Student: The target is a DUF2835 domain-containing protein from Gammaproteobacteria, or possibly one domain of it, and the binder is a nanobody.

Target sequence: MSENEYHFSLNLSAAEYMQYYQGSAQSVVVTTYQGLRVKFPASALRPYVSEGGVHGQFVLLTDANNKMRDLRRI

Starting design: QVQLVESGGGSVQAGGSLRLSCAASGQTFSIKMLGWFRQAPGKEREGVAALRTSDGKTYYADSVKGRFTVSLDNAKNTVYLQMNSLKPEDTALYYCAADPYVVLSVFDPSLWEYWGQGTQVTVSA

The predicted pose of the binder on its target:
Amino acid sequence: MSENEYHFSLNLSAAEYMQYYQGSAQSVVVTTYQGLRVKFPASALRPYVSEGGVHGQFVLLTDANNKMRDLRRI
Amino acid sequence: QVQLVESGGGSVQAGGSLRLSCAASGQTFSIKMLGWFRQAPGKEREGVAALRTSDGKTYYADSVKGRFTVSLDNAKNTVYLQMNSLKPEDTALYYCAADPYVVLSVFDPSLWEYWGQGTQVTVSA
């Protein structure tokens, strides 16, 4: 099995992003372009946070055990 | 909400076997990931095995591959951990966990929403 790629877009306002800071797990759930609902640590988005929130198209790379290897904005 | 209840823990000699069970109740239709974690005294909780409910894909920590098997009985909403060839280093409190989403970084305990109370496994030399 090759490594997994998860493609999704985010358009979170600053208020929406702050809701993840209030969660005990501090995780983000996204829907991939194929419709899969996946969960990963919110800290992975930190490099992409701005005054307007978190915006863009992203690819998340994992190994075969879904261990996250990288998150990139395209 | 989801409730998880573990059972099957106990004491066993090295080389022996145990089967842990975790019965799930409540809004179980929403569960997308089920898993087992363990915590030995003075150590952090670590992932052991996990199962994705949609297709039955399994995940194992390297330390247990070939010895432990995770499985799910959908009719009973019960996940099992079959532990064979047990070693003293497997001694720990074992926790069942569940999540309504597909968890990336599957063995990061901070990503899992629902947890059981734990069941003790003790392996004597």
């Amino acid at each position: 099995m090759s490594e997994n790629e998860y493609h999704f877009s985010l358009n979170l306002s600053a208020a929406e992003y702050m809701q993840y800071y209030q969660g005990s797990a501090q995780s983000v759930v996204v829907t991939t372009y194929q419709g899969l609902r996946v969960k990963f640590p919110a800290s992975a988005l930190r490099p992409y946070v701005s005054e307007g929130g978190v915006h863009g198209q992203f690819v998340l790379l994992t190994d075969a055990n879904n261990k996250m290897r990288d998150l990139r904005r395209i | 909400q989801v409730q998880l209840v573990e059972s099957g823990g106990g004491s066993v000699q090295a080389g022996g076997s145990l089967r842990l069970s975790c019965a799930a109740s409540g809004q179980t239709f929403s569960i997308k990931m089920l898993g087992w974690f363990r915590q030995a005294p003075g150590k952090e909780r670590e992932g052991v095995a996990a199962l994705r409910t949609s297709d039955g894909k399994t995940y194992y920590a390297d330390s247990v591959k070939g010895r432990f098997t995770v499985s799910l009985d959908n009719a009973k909403n019960t996940v099992y951990l079959q532990m064979n060839s047990l070693k003293p280093e497997d001694t720990a409190l074992y926790y069942c966990a569940a999540d309504p989403y597909v968890v990336l970084s599957v063995f990061d305990p901070s990503l899992w929403e629902y947890w059981g109370q734990g069941t003790q496994v003790t392996v004597s030399a």

Where does it sit?

Tutor: Numbering each chain sequentially, rather than by an antibody scheme, the site covers the target's strand around Arg37 to Phe40 and its loop at Asn65 and Asn66. The binder reaches it mainly through CDR3. All structures and binding effects here are computed, not measured, and may be mistaken.

Student: The first design is Y59F/Y101M. Binder Tyr59, in CDR2, rests on target Asn65, and Tyr101, in CDR3, on target Val29, Arg37 and Lys39. What is the expected effect?

Tutor: It is expected to diminish binding, so the start remains the incumbent, our best design so far. No reliable pose emerges. Losing the hydroxyl at 59 or the ring at 101 could be responsible.

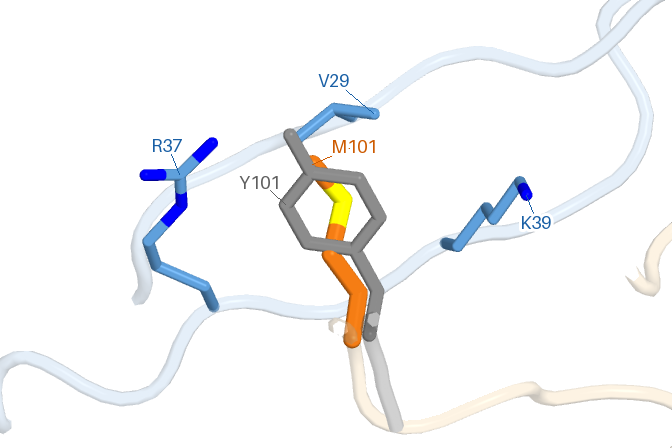
Y101M beside target Val29, Arg37 and Lys39, with the old side chain gray, the new one orange and target residues blue. In every panel, a dashed line is a polar contact in that particular model; the discussion ignores those that don't recur across predictions.

Student: Binder Asp55, in CDR2, has no lasting target contact, and Glu113, in CDR3, only grazes target Lys39. Would D55L/E113D hurt the grip?

Tutor: No, it is predicted to improve it, and both mutations carry forward. Asp113 forms a salt bridge with Lys39, while Leu55 makes no regular contact. The shorter acid may place its charge better, though the two changes aren't separated.

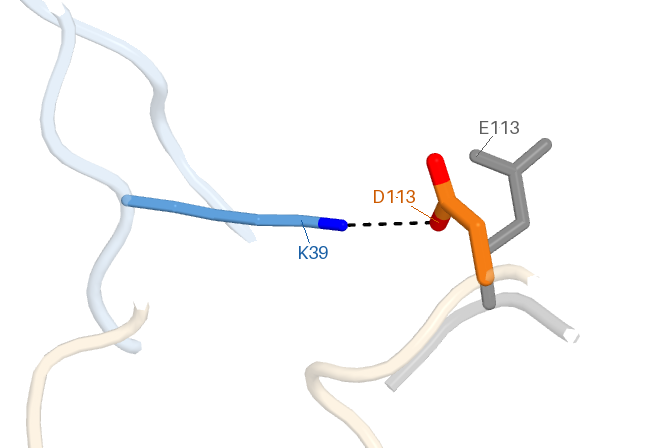
E113D with target Lys39.

Student: Binder Tyr59 now lies against target Asn65 and Asn66, hydrogen bonding to the latter, and Tyr101 still covers Val29, Arg37 and Lys39. Does Y59M/Y101Q at least match the incumbent?

Tutor: No, it is predicted to fall short. Met59 keeps the packing without the hydrogen bond, and Gln101 loses Arg37. Those losses seem to outweigh a new backbone bond between binder Leu104 and target Met68.

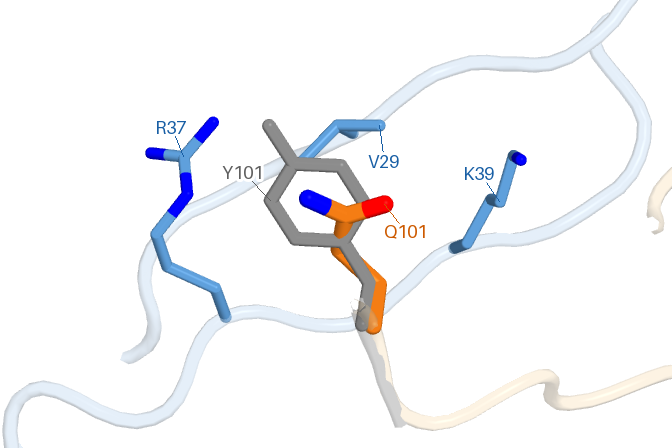
Y101Q with target Val29, Arg37 and Lys39.

Student: In CDR3, Leu104 nestles among target Tyr6, Val38, Phe40, Leu60, Thr62 and Asn66 and pairs its backbone with Lys39. Binder Val106 brushes Asn65 and Asn66. Which binds more strongly, L104T/V106L or the incumbent?

Tutor: The incumbent, by a wide predicted margin. The variant finds no dependable pose. Threonine's hydroxyl may suit that largely hydrophobic pocket poorly, but Leu106 could share the blame.

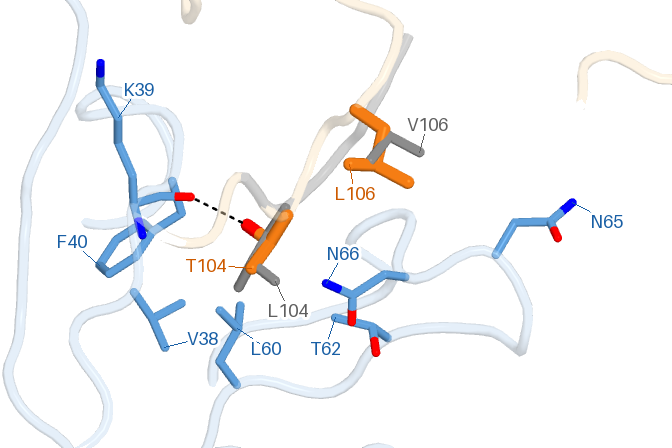
L104T/V106L with target Val38, Lys39, Phe40, Leu60, Thr62, Asn65 and Asn66.

Student: Binder Arg52, in CDR2, hardly reaches target Leu36, while Asp99, in CDR3, lies against Lys39 in a salt bridge. Predict the consequence of R52K/D99E.

Tutor: Probably weaker engagement. Both charges are preserved, yet the pose is uncertain, leaving no contacts to explain it. Side-chain length or shape may matter at either position.

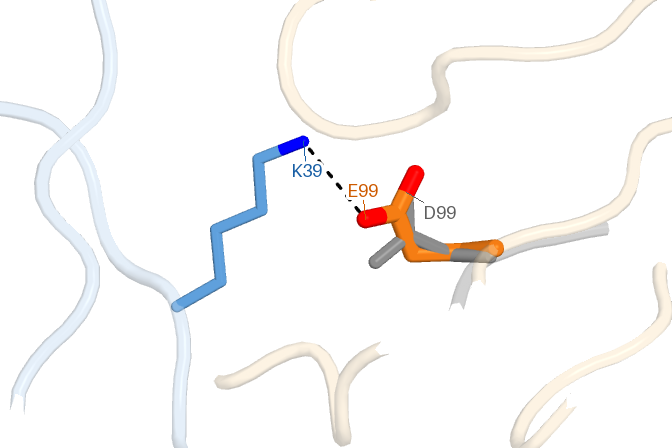
D99E with target Lys39.

Student: Binder Leu104 fills its pocket, and Ser105 makes a backbone hydrogen bond with target Asn66. What should I expect from L104Y/S105T?

Tutor: Greatly diminished binding is expected, with no trustworthy pose. Tyrosine may be too bulky for the pocket, or threonine's branch may disturb the neighbouring backbone.

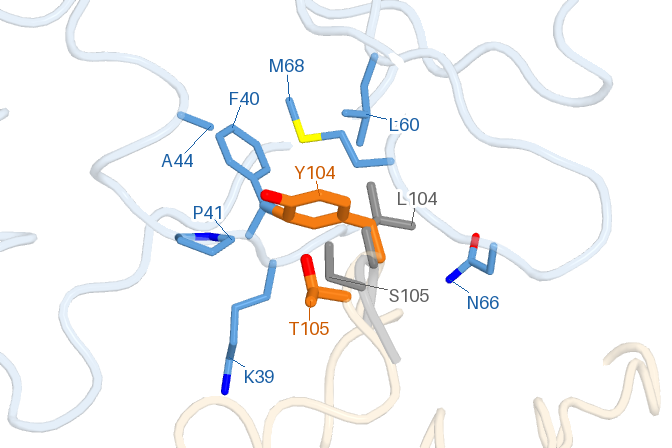
L104Y/S105T with target residues including Phe40, Leu60, Asn66 and Met68.

Student: Binder Leu111, in CDR3, touches target Phe40 and Pro41, and its backbone hydrogen bonds to Lys39, Asp113's salt-bridge partner. Would L111M/D113E weaken binding?

Tutor: No, predicted binding holds about steady, and the incumbent stays. Glu113 loses the bridge, but Met111 keeps leucine's contacts and adds target Ser27, and binder Leu104 now touches Lys39. Extra packing may offset the loss, or that bridge may contribute only modestly.

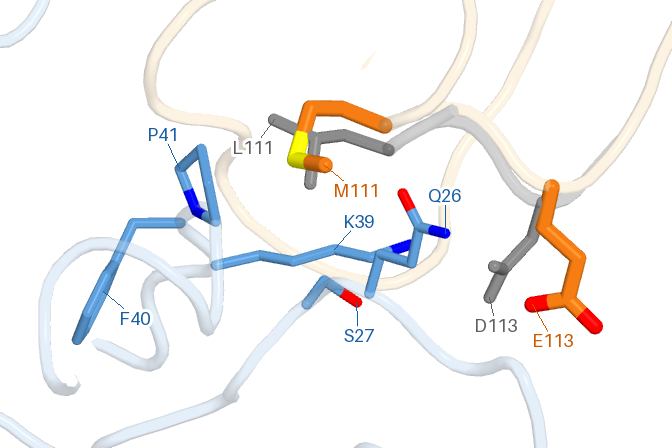
L111M/D113E with target Gln26, Ser27, Lys39, Phe40 and Pro41.

Student: Binder Pro100 has no settled target contact. Val102 leans on target Leu36 and Val38 and pairs its backbone with Arg37 and Lys39. I need something as good as the incumbent. Does P100Q/V102I clear that bar?

Tutor: Yes, it is predicted to surpass it, and both mutations are kept. The contacts don't show why: Ile102 has the same partners, and Gln100 has none. Isoleucine might fit more snugly, or removing proline might relax the loop.

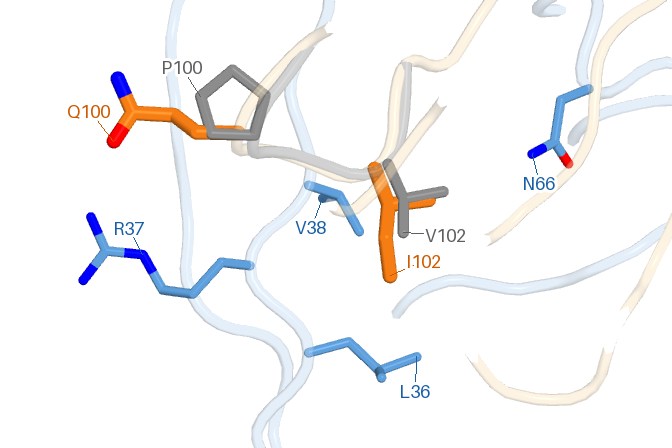
P100Q/V102I with target Leu36, Arg37, Val38 and Asn66.

Student: Binder Ser30, in CDR1, has no regular target contact, and Leu104 occupies the pocket. How does S30R/L104V rank against the incumbent?

Tutor: They look equivalent in the prediction, so neither mutation is adopted. Arg30 finds no partner. Val104 keeps the backbone pairing and target Phe40, Leu60 and Thr62, adding Met68 but shedding its other packing. Binder Val103 gains a backbone hydrogen bond to Asn66, while Tyr59 loses its own bond there and Asp99 its packing against Lys39. The exchanges seem to balance.

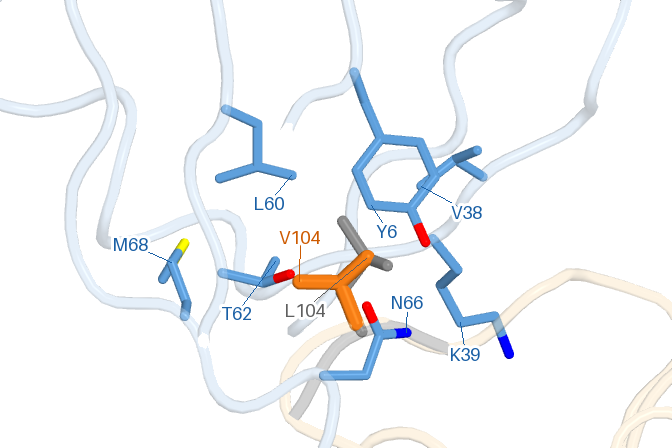
L104V with target residues including Tyr6, Val38, Leu60, Thr62 and Met68.

Student: Binder Tyr101 spans target Val29, Arg37 and Lys39, with Leu104 still in the pocket. What does Y101E/L104M do to engagement?

Tutor: It probably becomes far weaker. Glu101 makes a salt bridge with Arg37, but binder Ile102 loses its backbone bond to that arginine, and binder Lys32 comes close to it, positive beside positive. Met104 also loses target Phe40 and Thr62. The new charge pair apparently cannot repay all that.

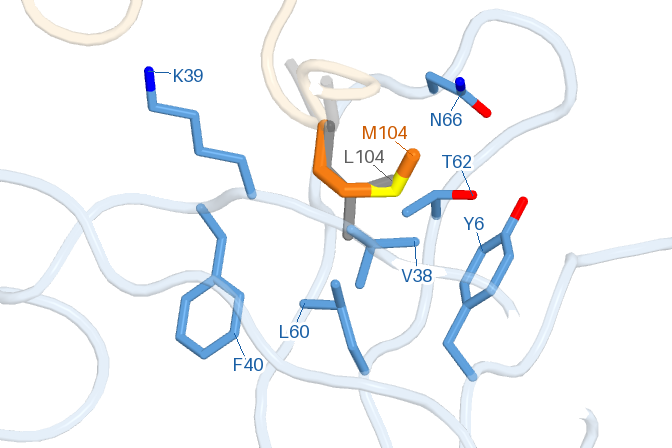
L104M with target Tyr6, Val38, Lys39, Phe40, Leu60, Thr62 and Asn66.

Student: Next to binder Leu104 in its pocket, Ser105 hydrogen bonds to the backbones of target Asn66 and Met68. What is the expected effect of L104V/S105N?

Tutor: It is expected to enhance binding, and this design becomes the incumbent. Val104 brings the same contact exchanges as before, and Asn105 keeps serine's bonds. Since L104V with S30R was neutral, asparagine may supply the advantage, perhaps through better bond geometry, but the contacts don't establish that.

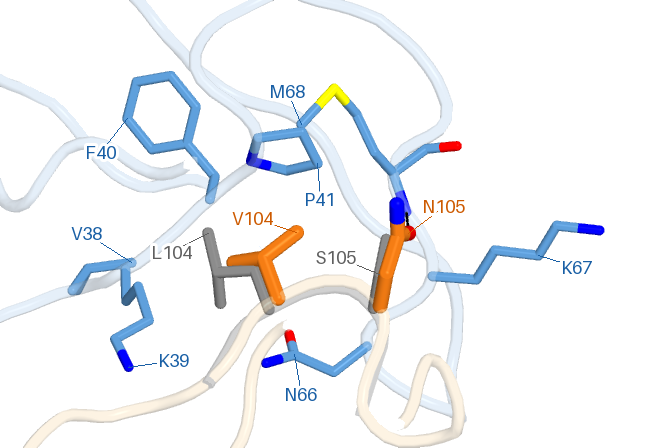
L104V/S105N with target residues including Lys39, Phe40, Asn66 and Met68.

Student: Binder Asp99 pairs with the charge of target Lys39, and Leu111 bonds to that lysine through its backbone while resting on Pro41. Would D99E/L111E loosen the grip?

Tutor: Yes, the prediction is much weaker binding. Yet Glu99 keeps the salt bridge, and Glu111 keeps leucine's contacts and adds a hydrogen bond to target Ser27. The contacts don't explain the drop. Partly burying a charge at 111 may be costly, and D99E also featured in an earlier setback.

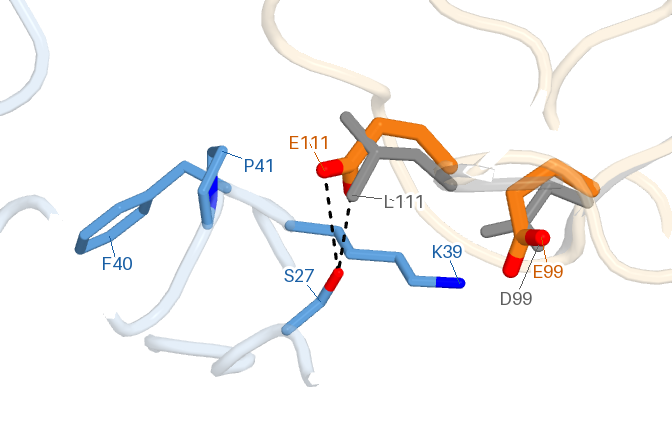
D99E/L111E with target Ser27, Lys39, Phe40 and Pro41.

Student: Binder Tyr101 lies over target Val29, Arg37 and Lys39, and Val106 skims Asn65 and Asn66. Is Y101D/V106K at least as good as the incumbent?

Tutor: No, it is predicted to fall far short. Asp101 keeps those neighbours and forms a salt bridge with Arg37, while Lys106 touches Asn65 and hydrogen bonds to its backbone. These added polar contacts may not repay the cost of shedding water or losing the broad ring.

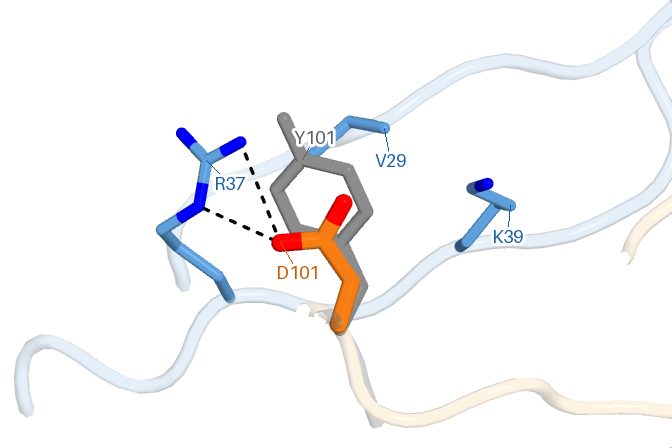
Y101D with target Val29, Arg37 and Lys39.

Student: Binder Ile102 sits on target Val38, its backbone paired with Arg37 and Lys39, and Asp113 bridges to Lys39. Which is stronger, I102A/D113I or the incumbent?

Tutor: The incumbent is predicted to bind much more strongly. Ala102 keeps the pairing and touches target Leu36 and Val38, but offers little hydrophobic surface. Ile113 loses the bridge. Losing it was tolerated in L111M/D113E, so alanine's small size, or removing the charge altogether, may matter here.

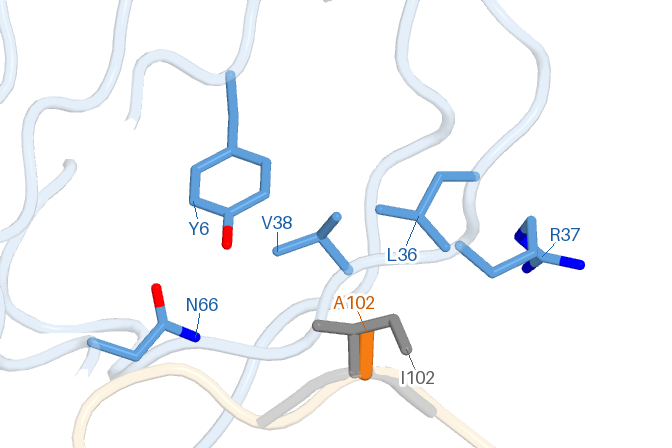
I102A with target Tyr6, Leu36, Arg37, Val38 and Asn66.

Student: With binder Ile102 on target Val38 and Leu111 on Pro41, what do you predict for I102L/L111I?

Tutor: Probably no real change in engagement, so the incumbent stands. The backbone bonds survive, Leu102 adds target Tyr6 and Leu36, and Ile111 adds packing against Lys39 and Phe40. Both positions seem to accept a hydrophobic residue of similar size.

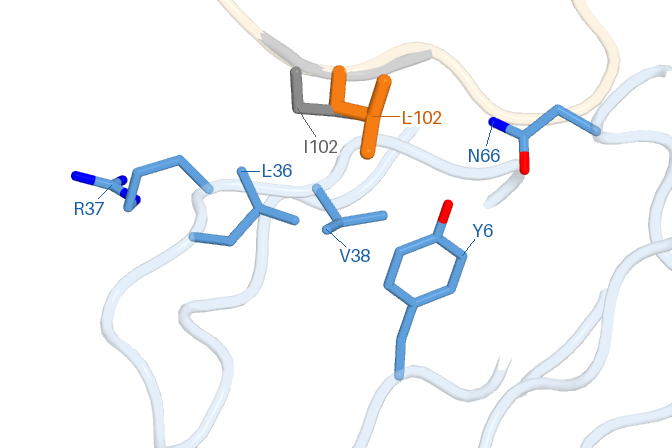
I102L with target Tyr6, Leu36, Arg37, Val38 and Asn66.

Student: Binder Lys57, in CDR2, just reaches target Ala64, and Asp99 has its salt bridge with Lys39. How should K57R/D99A affect binding?

Tutor: It is expected to diminish it sharply. Arg57 gains a hydrogen bond to Ala64's backbone, but Ala99 no longer engages the target. The missing bridge is the likelier cause, though it isn't isolated.

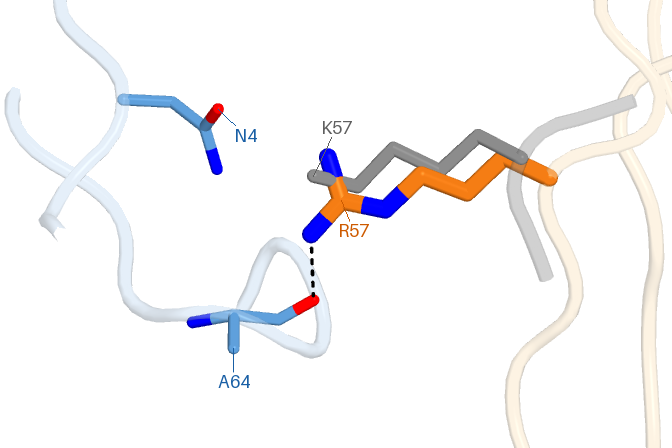
K57R with target Asn4 and Ala64.

Student: Binder Tyr101 covers target Val29, Arg37 and Lys39, and Leu111 meets Lys39 and Pro41. Would Y101I/L111F hurt the hold on the target?

Tutor: Yes, predicted binding weakens greatly. Both keep their partners, with Ile101 adding target Val38 and Phe111 adding Ser27, so the contacts don't account for it. A flat ring may lie better along arginine and lysine chains than isoleucine does, or phenylalanine may crowd its site.

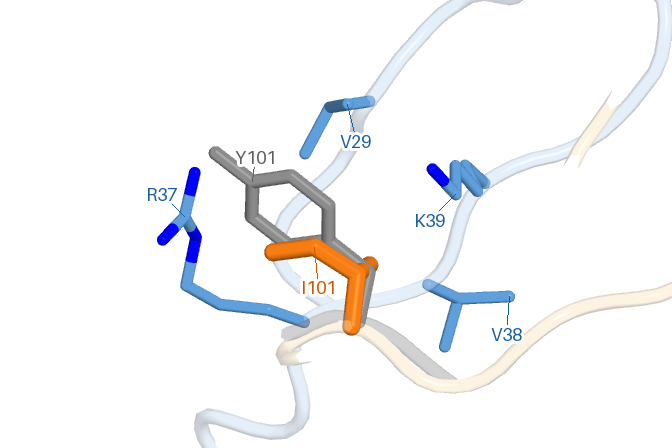
Y101I with target Val29, Arg37, Val38 and Lys39.

Student: Which design is best overall?

Tutor: The one carrying D55L/P100Q/V102I/L104V/S105N/E113D. It is predicted to bind far better than the start, and its interface is modelled with confidence.

Final design: QVQLVESGGGSVQAGGSLRLSCAASGQTFSIKMLGWFRQAPGKEREGVAALRTSLGKTYYADSVKGRFTVSLDNAKNTVYLQMNSLKPEDTALYYCAADQYIVVNVFDPSLWDYWGQGTQVTVSA

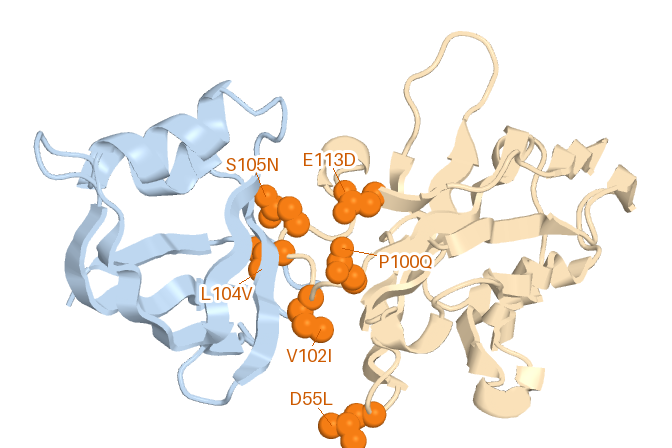
The final complex, with the target pale blue, the binder pale orange and side chains that differ from the start as orange spheres.

Student: So what does this target want from a binder?

Tutor: The predictions favor a CDR3 that pairs backbones with the target's strand, through binder positions 102 and 104, and with its Asn66 loop, through 105. Target Lys39 is the hub, taking salt bridges from binder Asp99 and Asp113 and a backbone hydrogen bond from 111. Aspartate is favored at 99 and, less firmly, at 113.

They also favor tyrosine at binder 101, isoleucine or leucine at 102, valine or leucine at 104, asparagine at 105, and leucine, isoleucine or methionine at 111. Binder Tyr59 is worth keeping against target Asn65 and Asn66.

They disfavor replacing Tyr101, even for a salt bridge, shrinking 102 to alanine, putting threonine, tyrosine or methionine at 104, and putting an acid or aromatic ring at 111. Because the mutations come in pairs, each preference is an inference, and added contacts alone do not guarantee better predicted binding.